# Side-chain swaps in a minibinder against an Acidithiobacillus PAS fold-4 protein

A tryptophan on one of the target's strands marked the site, with charged residues to one side and a stretch of leucines and phenylalanines to the other. The target was a PAS fold-4 domain-containing protein from Acidithiobacillus, possibly one domain of it, and the binder was a two-helix minibinder of 63 residues. All structures and effects described here were predicted computationally and may not reflect real binding.

Target sequence: MWKYIFTKHTQQQFPLGEQLYALLEVFPDAFFFKDGAGRWQIINEPAKRLFHLEGIPWKGKTDMELAEVHPDFREIHEACIADDEKAWQAKQLIVVEEKMVREDGHQATYETRKLPLFNGNGEALRQIEWVGFTMQRSSCVPNRS

Starting binder sequence: SEKRFYRELLMELAEIQENYDKLKEEVEKNVKDPEELEEANDFLKTAKAFMDMMEESLERYLQ

Folding the sequences together gives this model.
């Protein structure tokens, strides 16, 4: 869970992790936190809806492993692998267009931001990814209410 | 009312950012063990990036 990324003593005095997690849970955009090996660590409800993850054991899996347990989304996960690699190679925030299948069965193009983070030794630390629902120019975007 | 919701989230985020600043100062001042410092800095880097992306997203909704 979110609190596994925080040190024991800092978590007691400064509940920053709990605050960030609470905000993530109500946030309107899909957020994905992957570790340096591409394993899904933290996601929010919009992310779960975007990938239809109800009942799928996503935590700790790579996109390739998710493609195996959720084959309807194989092509989407394979595209994410390629786009994640672009972010690692760029070593900075990138913006890519990713195609997803909506709940109604139609394809939509989403603007995905991917930010690779590196530790003090220059090693891959995490990749933070964000997908907004506000990219659609002519479609009605569902209100959160 | 949607814009009010996003503004409320921005206000909540600002409070979290203040706590981030305090934690960062505490880590710089008091964490001496190299492994603990590395772990704390990795967390702080992740938290900062997350907050920055959230702020950008909310501001886009408000424009």

The binder's first helix lay along target F14, L16, Q19 and L23. Its second helix crossed target L20, L24, F31 and F33 and reached that tryptophan, W130. Each step applied one or two swaps to the best binder so far, called the reference, and was compared with it.

## The rim of the interface

N19F, in the binder's first helix, had a neutral influence on predicted binding, and the reference was unchanged. The asparagine had donated or accepted a hydrogen bond at target Q19, whereas the phenylalanine only rested against that residue. A polar contact appeared to have been traded for a nonpolar one of similar value.

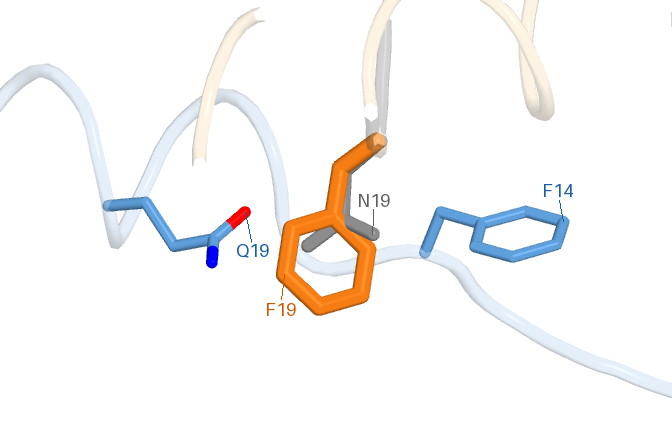
Binder swap N19F with target F14 and Q19, showing the old side chain in gray, the new one in orange and target residues in blue. In every panel, a dashed line is a polar contact in that particular model; only those that persist from model to model count as bonds in the text.

F5H in the first helix, combined with E36D in the second, was likely neutral for binding and was not kept. Binder F5 had only grazed target V26, and the histidine made no lasting contact. Binder E36 had brushed target H9, while the aspartate lay against it and formed a salt bridge with target K8. That new charge pair brought the variant no evident advantage.

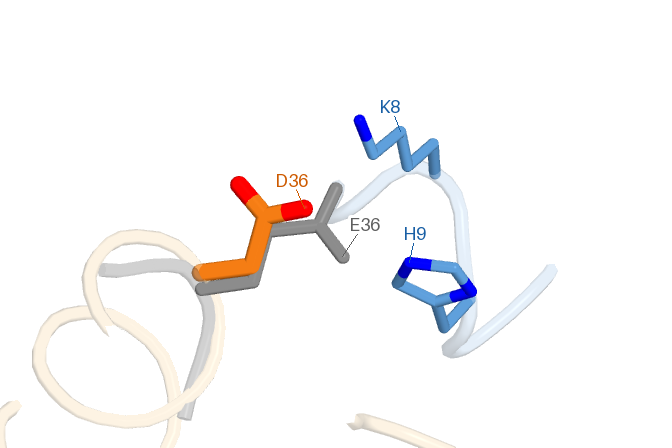
Binder swap E36D with target K8 and H9.

R60W, near the end of the second helix, gave predicted binding indistinguishable from the reference and was set aside. The arginine had paired with target E111 and lain on W130, but it also sat close to the like charge of target R113. The tryptophan touched target T134 instead. Losing an attraction and a repulsion together may have left little net change.

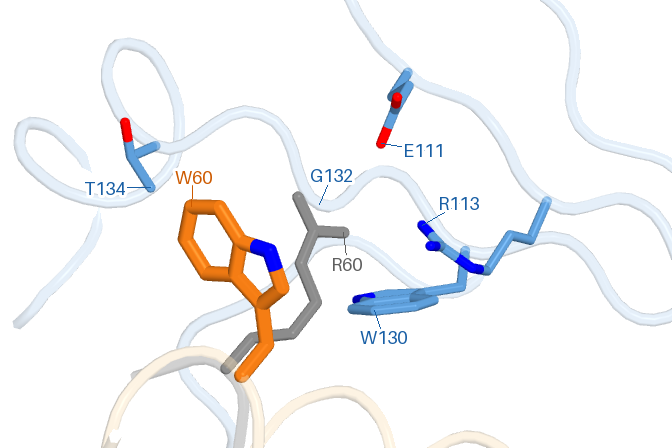
Binder swap R60W with target E111, R113, W130, G132 and T134.

## The hydrophobic face and its flanks

F50M with M54K, in the middle of the second helix, strongly disfavored binding in the model, and both were dropped. Binder F50 had covered target L20, L24, F31 and F33, whereas the methionine lost L20 and F33 and picked up target W2. Binder M54 had touched target L23, F27 and F31, of which the lysine kept only F27. Placing a charge against so nonpolar a surface was a plausible cost, but the two swaps were not separated.

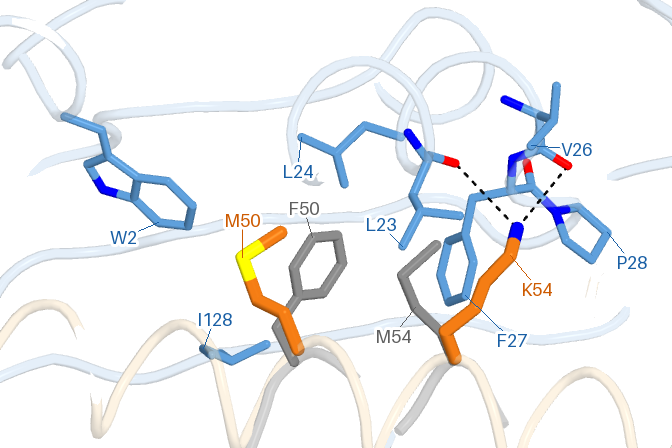
Binder swaps F50M and M54K with target W2, L23, L24, V26, F27, P28 and I128.

L23W with E26L, both in the first helix, was likely neutral for binding and was not adopted. The tryptophan kept the leucine's contacts with target F14 and L16 but lost T10. At binder position 26, leucine lay against target F14 as glutamate had. The added hydrophobic bulk engaged no new target residue.

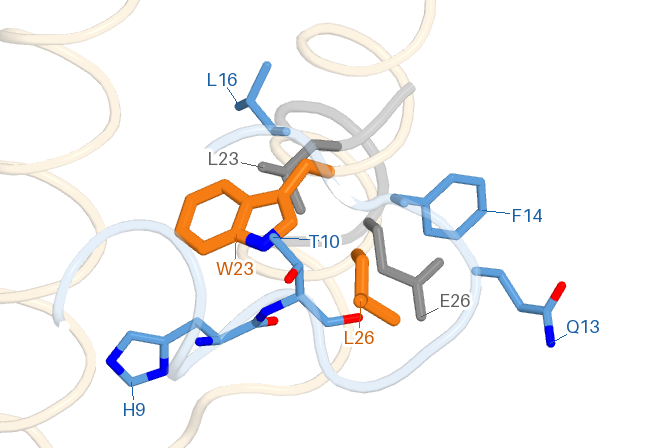
Binder swaps L23W and E26L with target H9, T10, Q13, F14 and L16.

D42T with F43L, in the second helix, was predicted to bind more loosely than the reference and was discarded. The threonine retained the aspartate's contact with target L125. Binder F43 had spanned target F6 and L16, while the smaller leucine touched I5 and F6 and no longer reached L16. That loss may have mattered, although neither swap was tested alone.

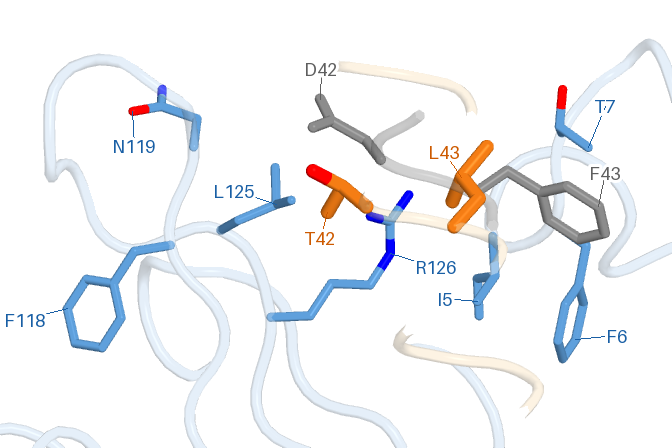
Binder swaps F43L and D42T with target I5, F6, T7, F118, N119, L125 and R126.

## The binder's ends

E2V, at the start of the first helix, had a neutral influence on modelled binding and was not retained. Neither glutamate nor valine held a persistent contact with the target, so removing the charge probably changed little at the interface.

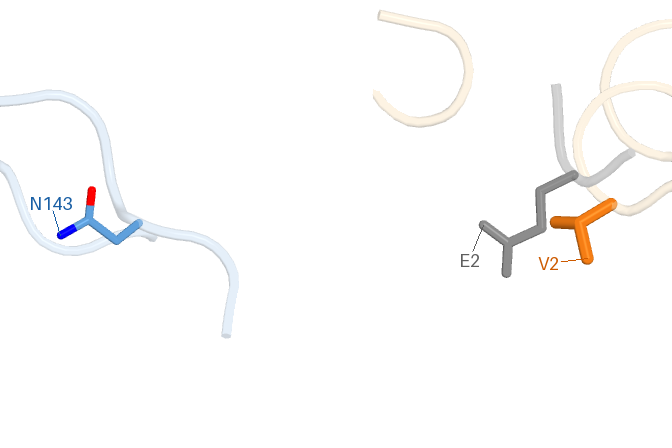
Binder swap E2V with target N143.

E2D with R60Y was likely neutral for binding, and the reference stood. Binder position 2 again stayed off the target. The tyrosine gave up the arginine's contacts with target E111, R113 and W130 and settled on nothing in their place. Together with R60W, this suggested that the salt bridge to E111 was dispensable.

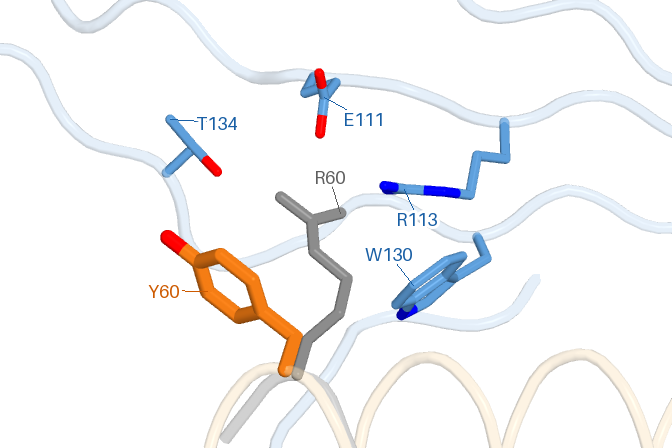
Binder swap R60Y with target E111, R113, W130 and T134.

## The hydrophobic face and the target's helical edge

F50W, in the second helix, was predicted to bind about as tightly as the reference and was not kept. The larger ring preserved contacts with target L20, L24 and F33 and reached W2 and I42, but it lost F31. Binder M51 also left target L20. The surface appeared to accommodate the extra bulk without rewarding it.

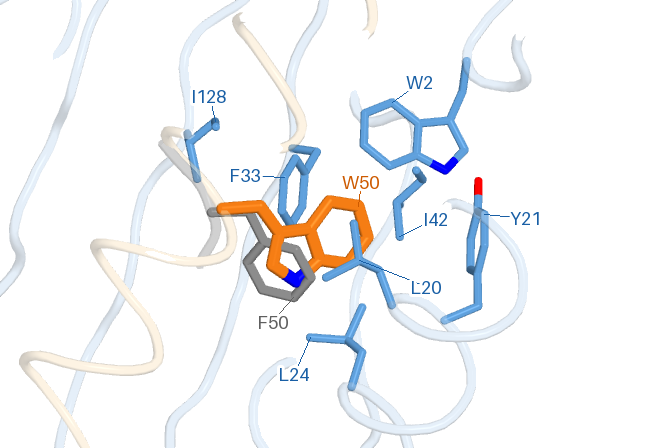
Binder swap F50W with target W2, L20, Y21, L24, F33, I42 and I128.

N19T, in the first helix, favored predicted binding and became the new reference. The threonine kept the asparagine's hydrogen bond to target Q19 and added packing against F14, L16 and Q19. Its hydroxyl and methyl groups probably suited a spot where a polar side chain bordered nonpolar ones. Phenylalanine at this position had lacked the hydrogen bond and touched only Q19.

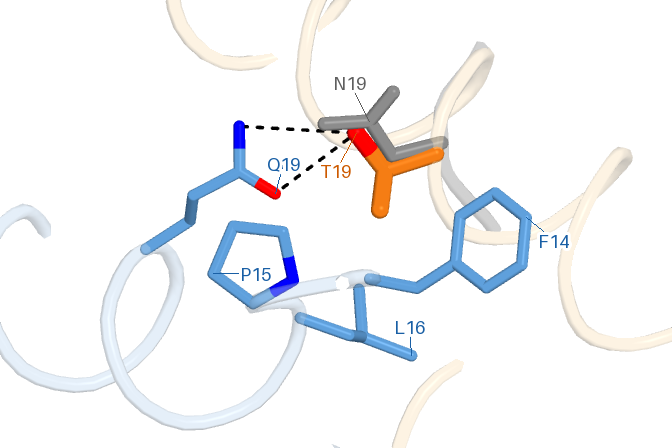
Binder swap N19T with target F14, P15, L16 and Q19.

F43Y, in the second helix, was likely detrimental to binding and was rejected. In the reference, the phenylalanine contacted target W2, I5, F6 and L16. The tyrosine formed a hydrogen bond to the backbone of target G17 but lost L16, as leucine had earlier. The hydroxyl may have shifted the ring within a nonpolar niche, at a cost the hydrogen bond did not repay.

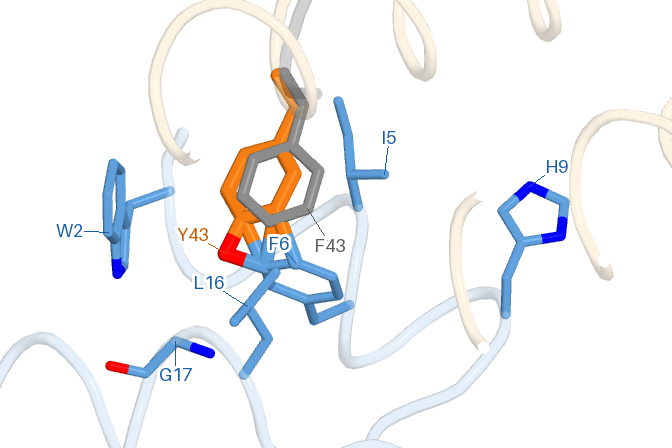
Binder swap F43Y with target W2, I5, F6, H9, L16 and G17.

E12F, in the first helix, was predicted to bind more tightly than the reference and was carried forward alongside N19T. The glutamate had made only glancing contact with target L23, whereas the phenylalanine lay across A22 and L23. The ring probably helped by covering a nonpolar patch of the target's helix that a carboxylate could not use.

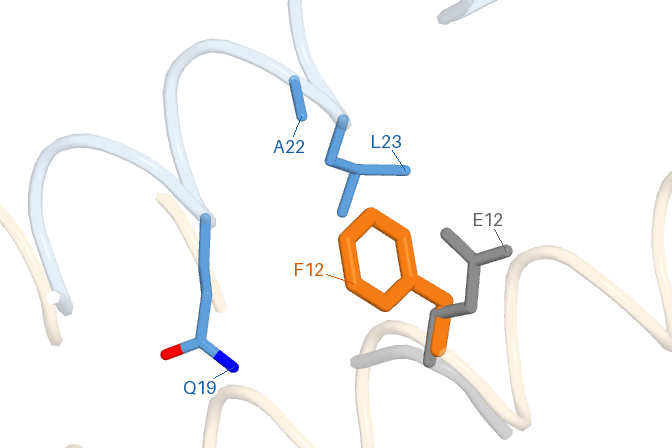
Binder swap E12F with target Q19, A22 and L23.

## The target's N-terminal segment

E39R, in the second helix, had a neutral influence on computed binding and was not taken up. Glutamate and arginine both just skimmed target I5, and the sign of the charge seemed unimportant there.

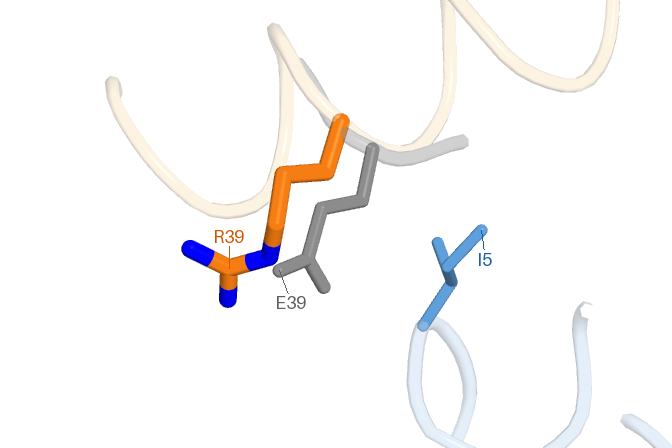
Binder swap E39R with target I5.

E39F was likely detrimental to binding, and the glutamate stayed. The phenylalanine replaced a faint contact with target I5 by packing against W2 and I5. At the same time, binder T46 and F50 lost target W2, and binder K22 lost target F14. The new ring may have drawn W2 away from more useful partners, so added local contact did not ensure a better interface.

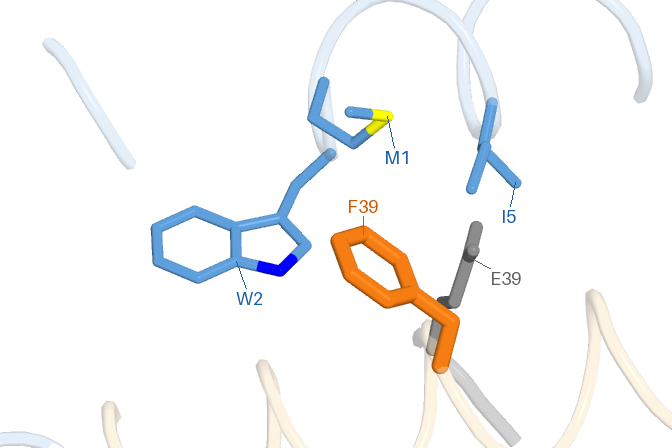
Binder swap E39F with target M1, W2 and I5.

## The center of the second helix and outlying positions

T46E with F50L gave tighter predicted binding, and both swaps entered the reference. The threonine had touched target W2 and formed a hydrogen bond to R126. The longer, charged glutamate made a salt bridge with R126 and a hydrogen bond to W2, and it also lay against target L117. The leucine kept the phenylalanine's contacts with target W2, L20, F31 and F33, while binder M54 took over L24. This step alone could not apportion the gain.

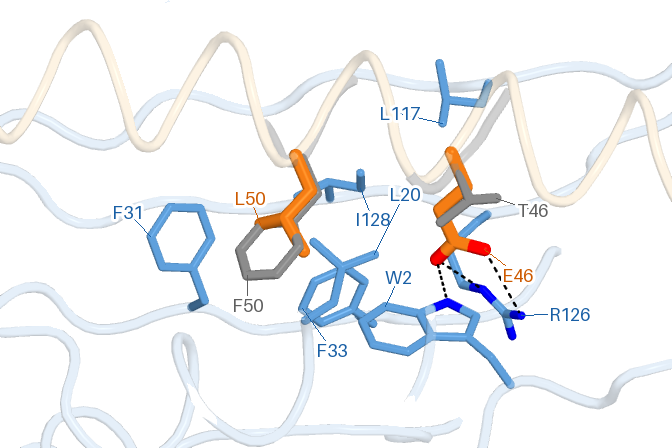
Binder swaps T46E and F50L with target W2, L20, F31, F33, L117, R126 and I128.

The reversal L50F disfavored predicted binding, so the leucine remained. The phenylalanine regained target L24, but binder M54 lost it, and binder E56 lost both its salt bridge with target R113 and its contact with W130. With E46 present, leucine was therefore the preferred residue in the model, perhaps because it let the rest of the helix seat better. The separate contribution of E46 remained unresolved.

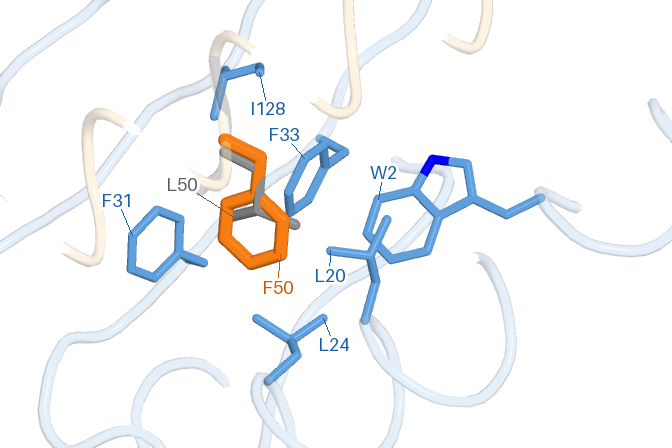
Binder swap L50F with target W2, L20, L24, F31, F33 and I128.

E26L with L50N was likely very detrimental to binding and was abandoned. Binder E26 had touched target F14, and binder L50 had sat among target W2, L20, F31 and F33. The variant could not be placed reliably on the target, so no new contacts could be assigned. Because E26L had been tolerated in an earlier pair, the polar amide in the hydrophobic center was the more probable cause.

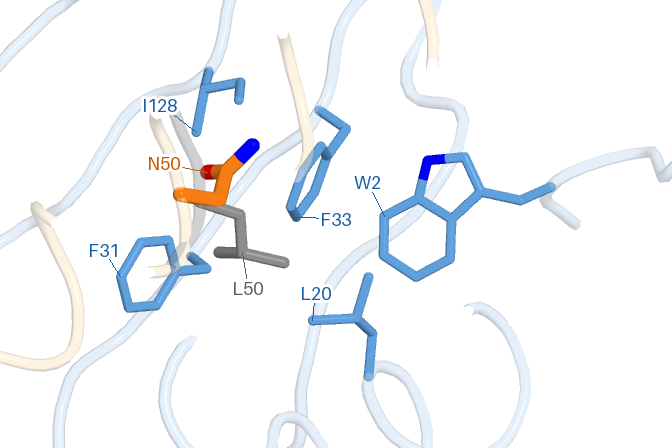
Binder swap L50N, overlaid on the reference's pose, with target W2, L20, F31, F33 and I128.

F5K with E59K, one in each helix, was predicted to be indistinguishable from the reference and was not kept. The slight contact between binder F5 and target V26 disappeared, and binder position 59 stayed clear of the target with either charge. Both positions appeared peripheral.

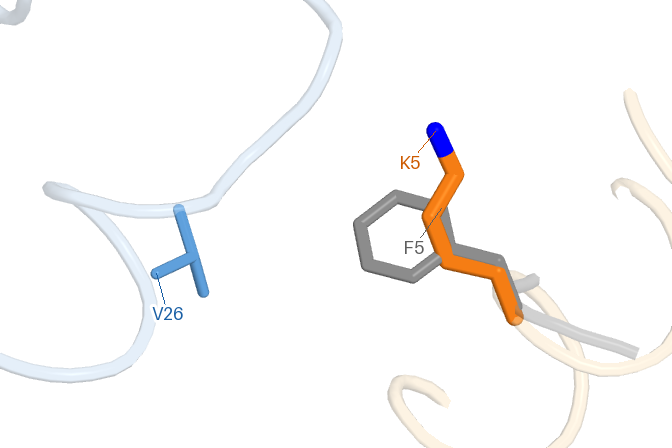
Binder swap F5K with target V26.

## The resulting complex

The best design carried E12F, N19T, T46E and F50L. It was predicted to bind far better than the starting binder, and its interface was modelled with confidence.

Final binder sequence: SEKRFYRELLMFLAEIQETYDKLKEEVEKNVKDPEELEEANDFLKEAKALMDMMEESLERYLQ

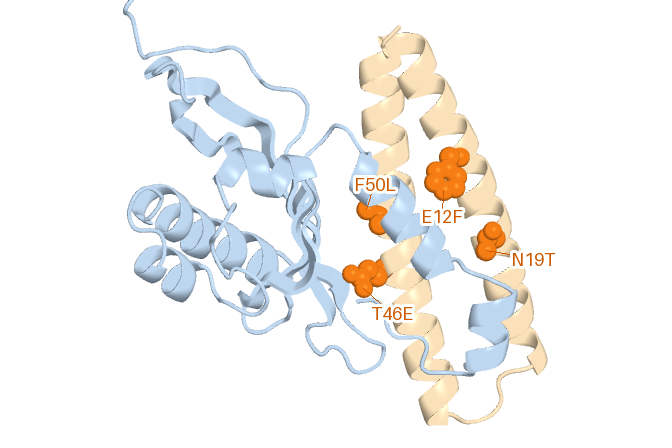
The whole final complex, with the target in pale blue, the binder in pale orange and the side chains that differ from the start as orange spheres.

## What the target wants from a binder

The predictions favored a nonpolar center on the second helix. Binder L50 faced target W2, L20, F31 and F33, supported by binder M53 and M54, and leucine outperformed phenylalanine when E46 was present. Binder position 43 did best as a phenylalanine reaching target L16. The favored design also paired an acidic side chain at binder position 46 with target R126 and W2, though that swap's own share was unknown.

On the first helix, the predictions favored an aromatic ring at position 12 over target A22 and L23, and a threonine at position 19 that combined a hydrogen bond to target Q19 with packing on F14 and L16. Binder positions 2, 5, 23, 26, 36, 59 and 60 tolerated the changes tried in otherwise neutral variants.

The predictions argued against tyrosine at binder position 43 and phenylalanine at position 39. They most strongly disfavored the paired swaps that put a polar or charged residue at position 50 or 54, against the target's hydrophobic face.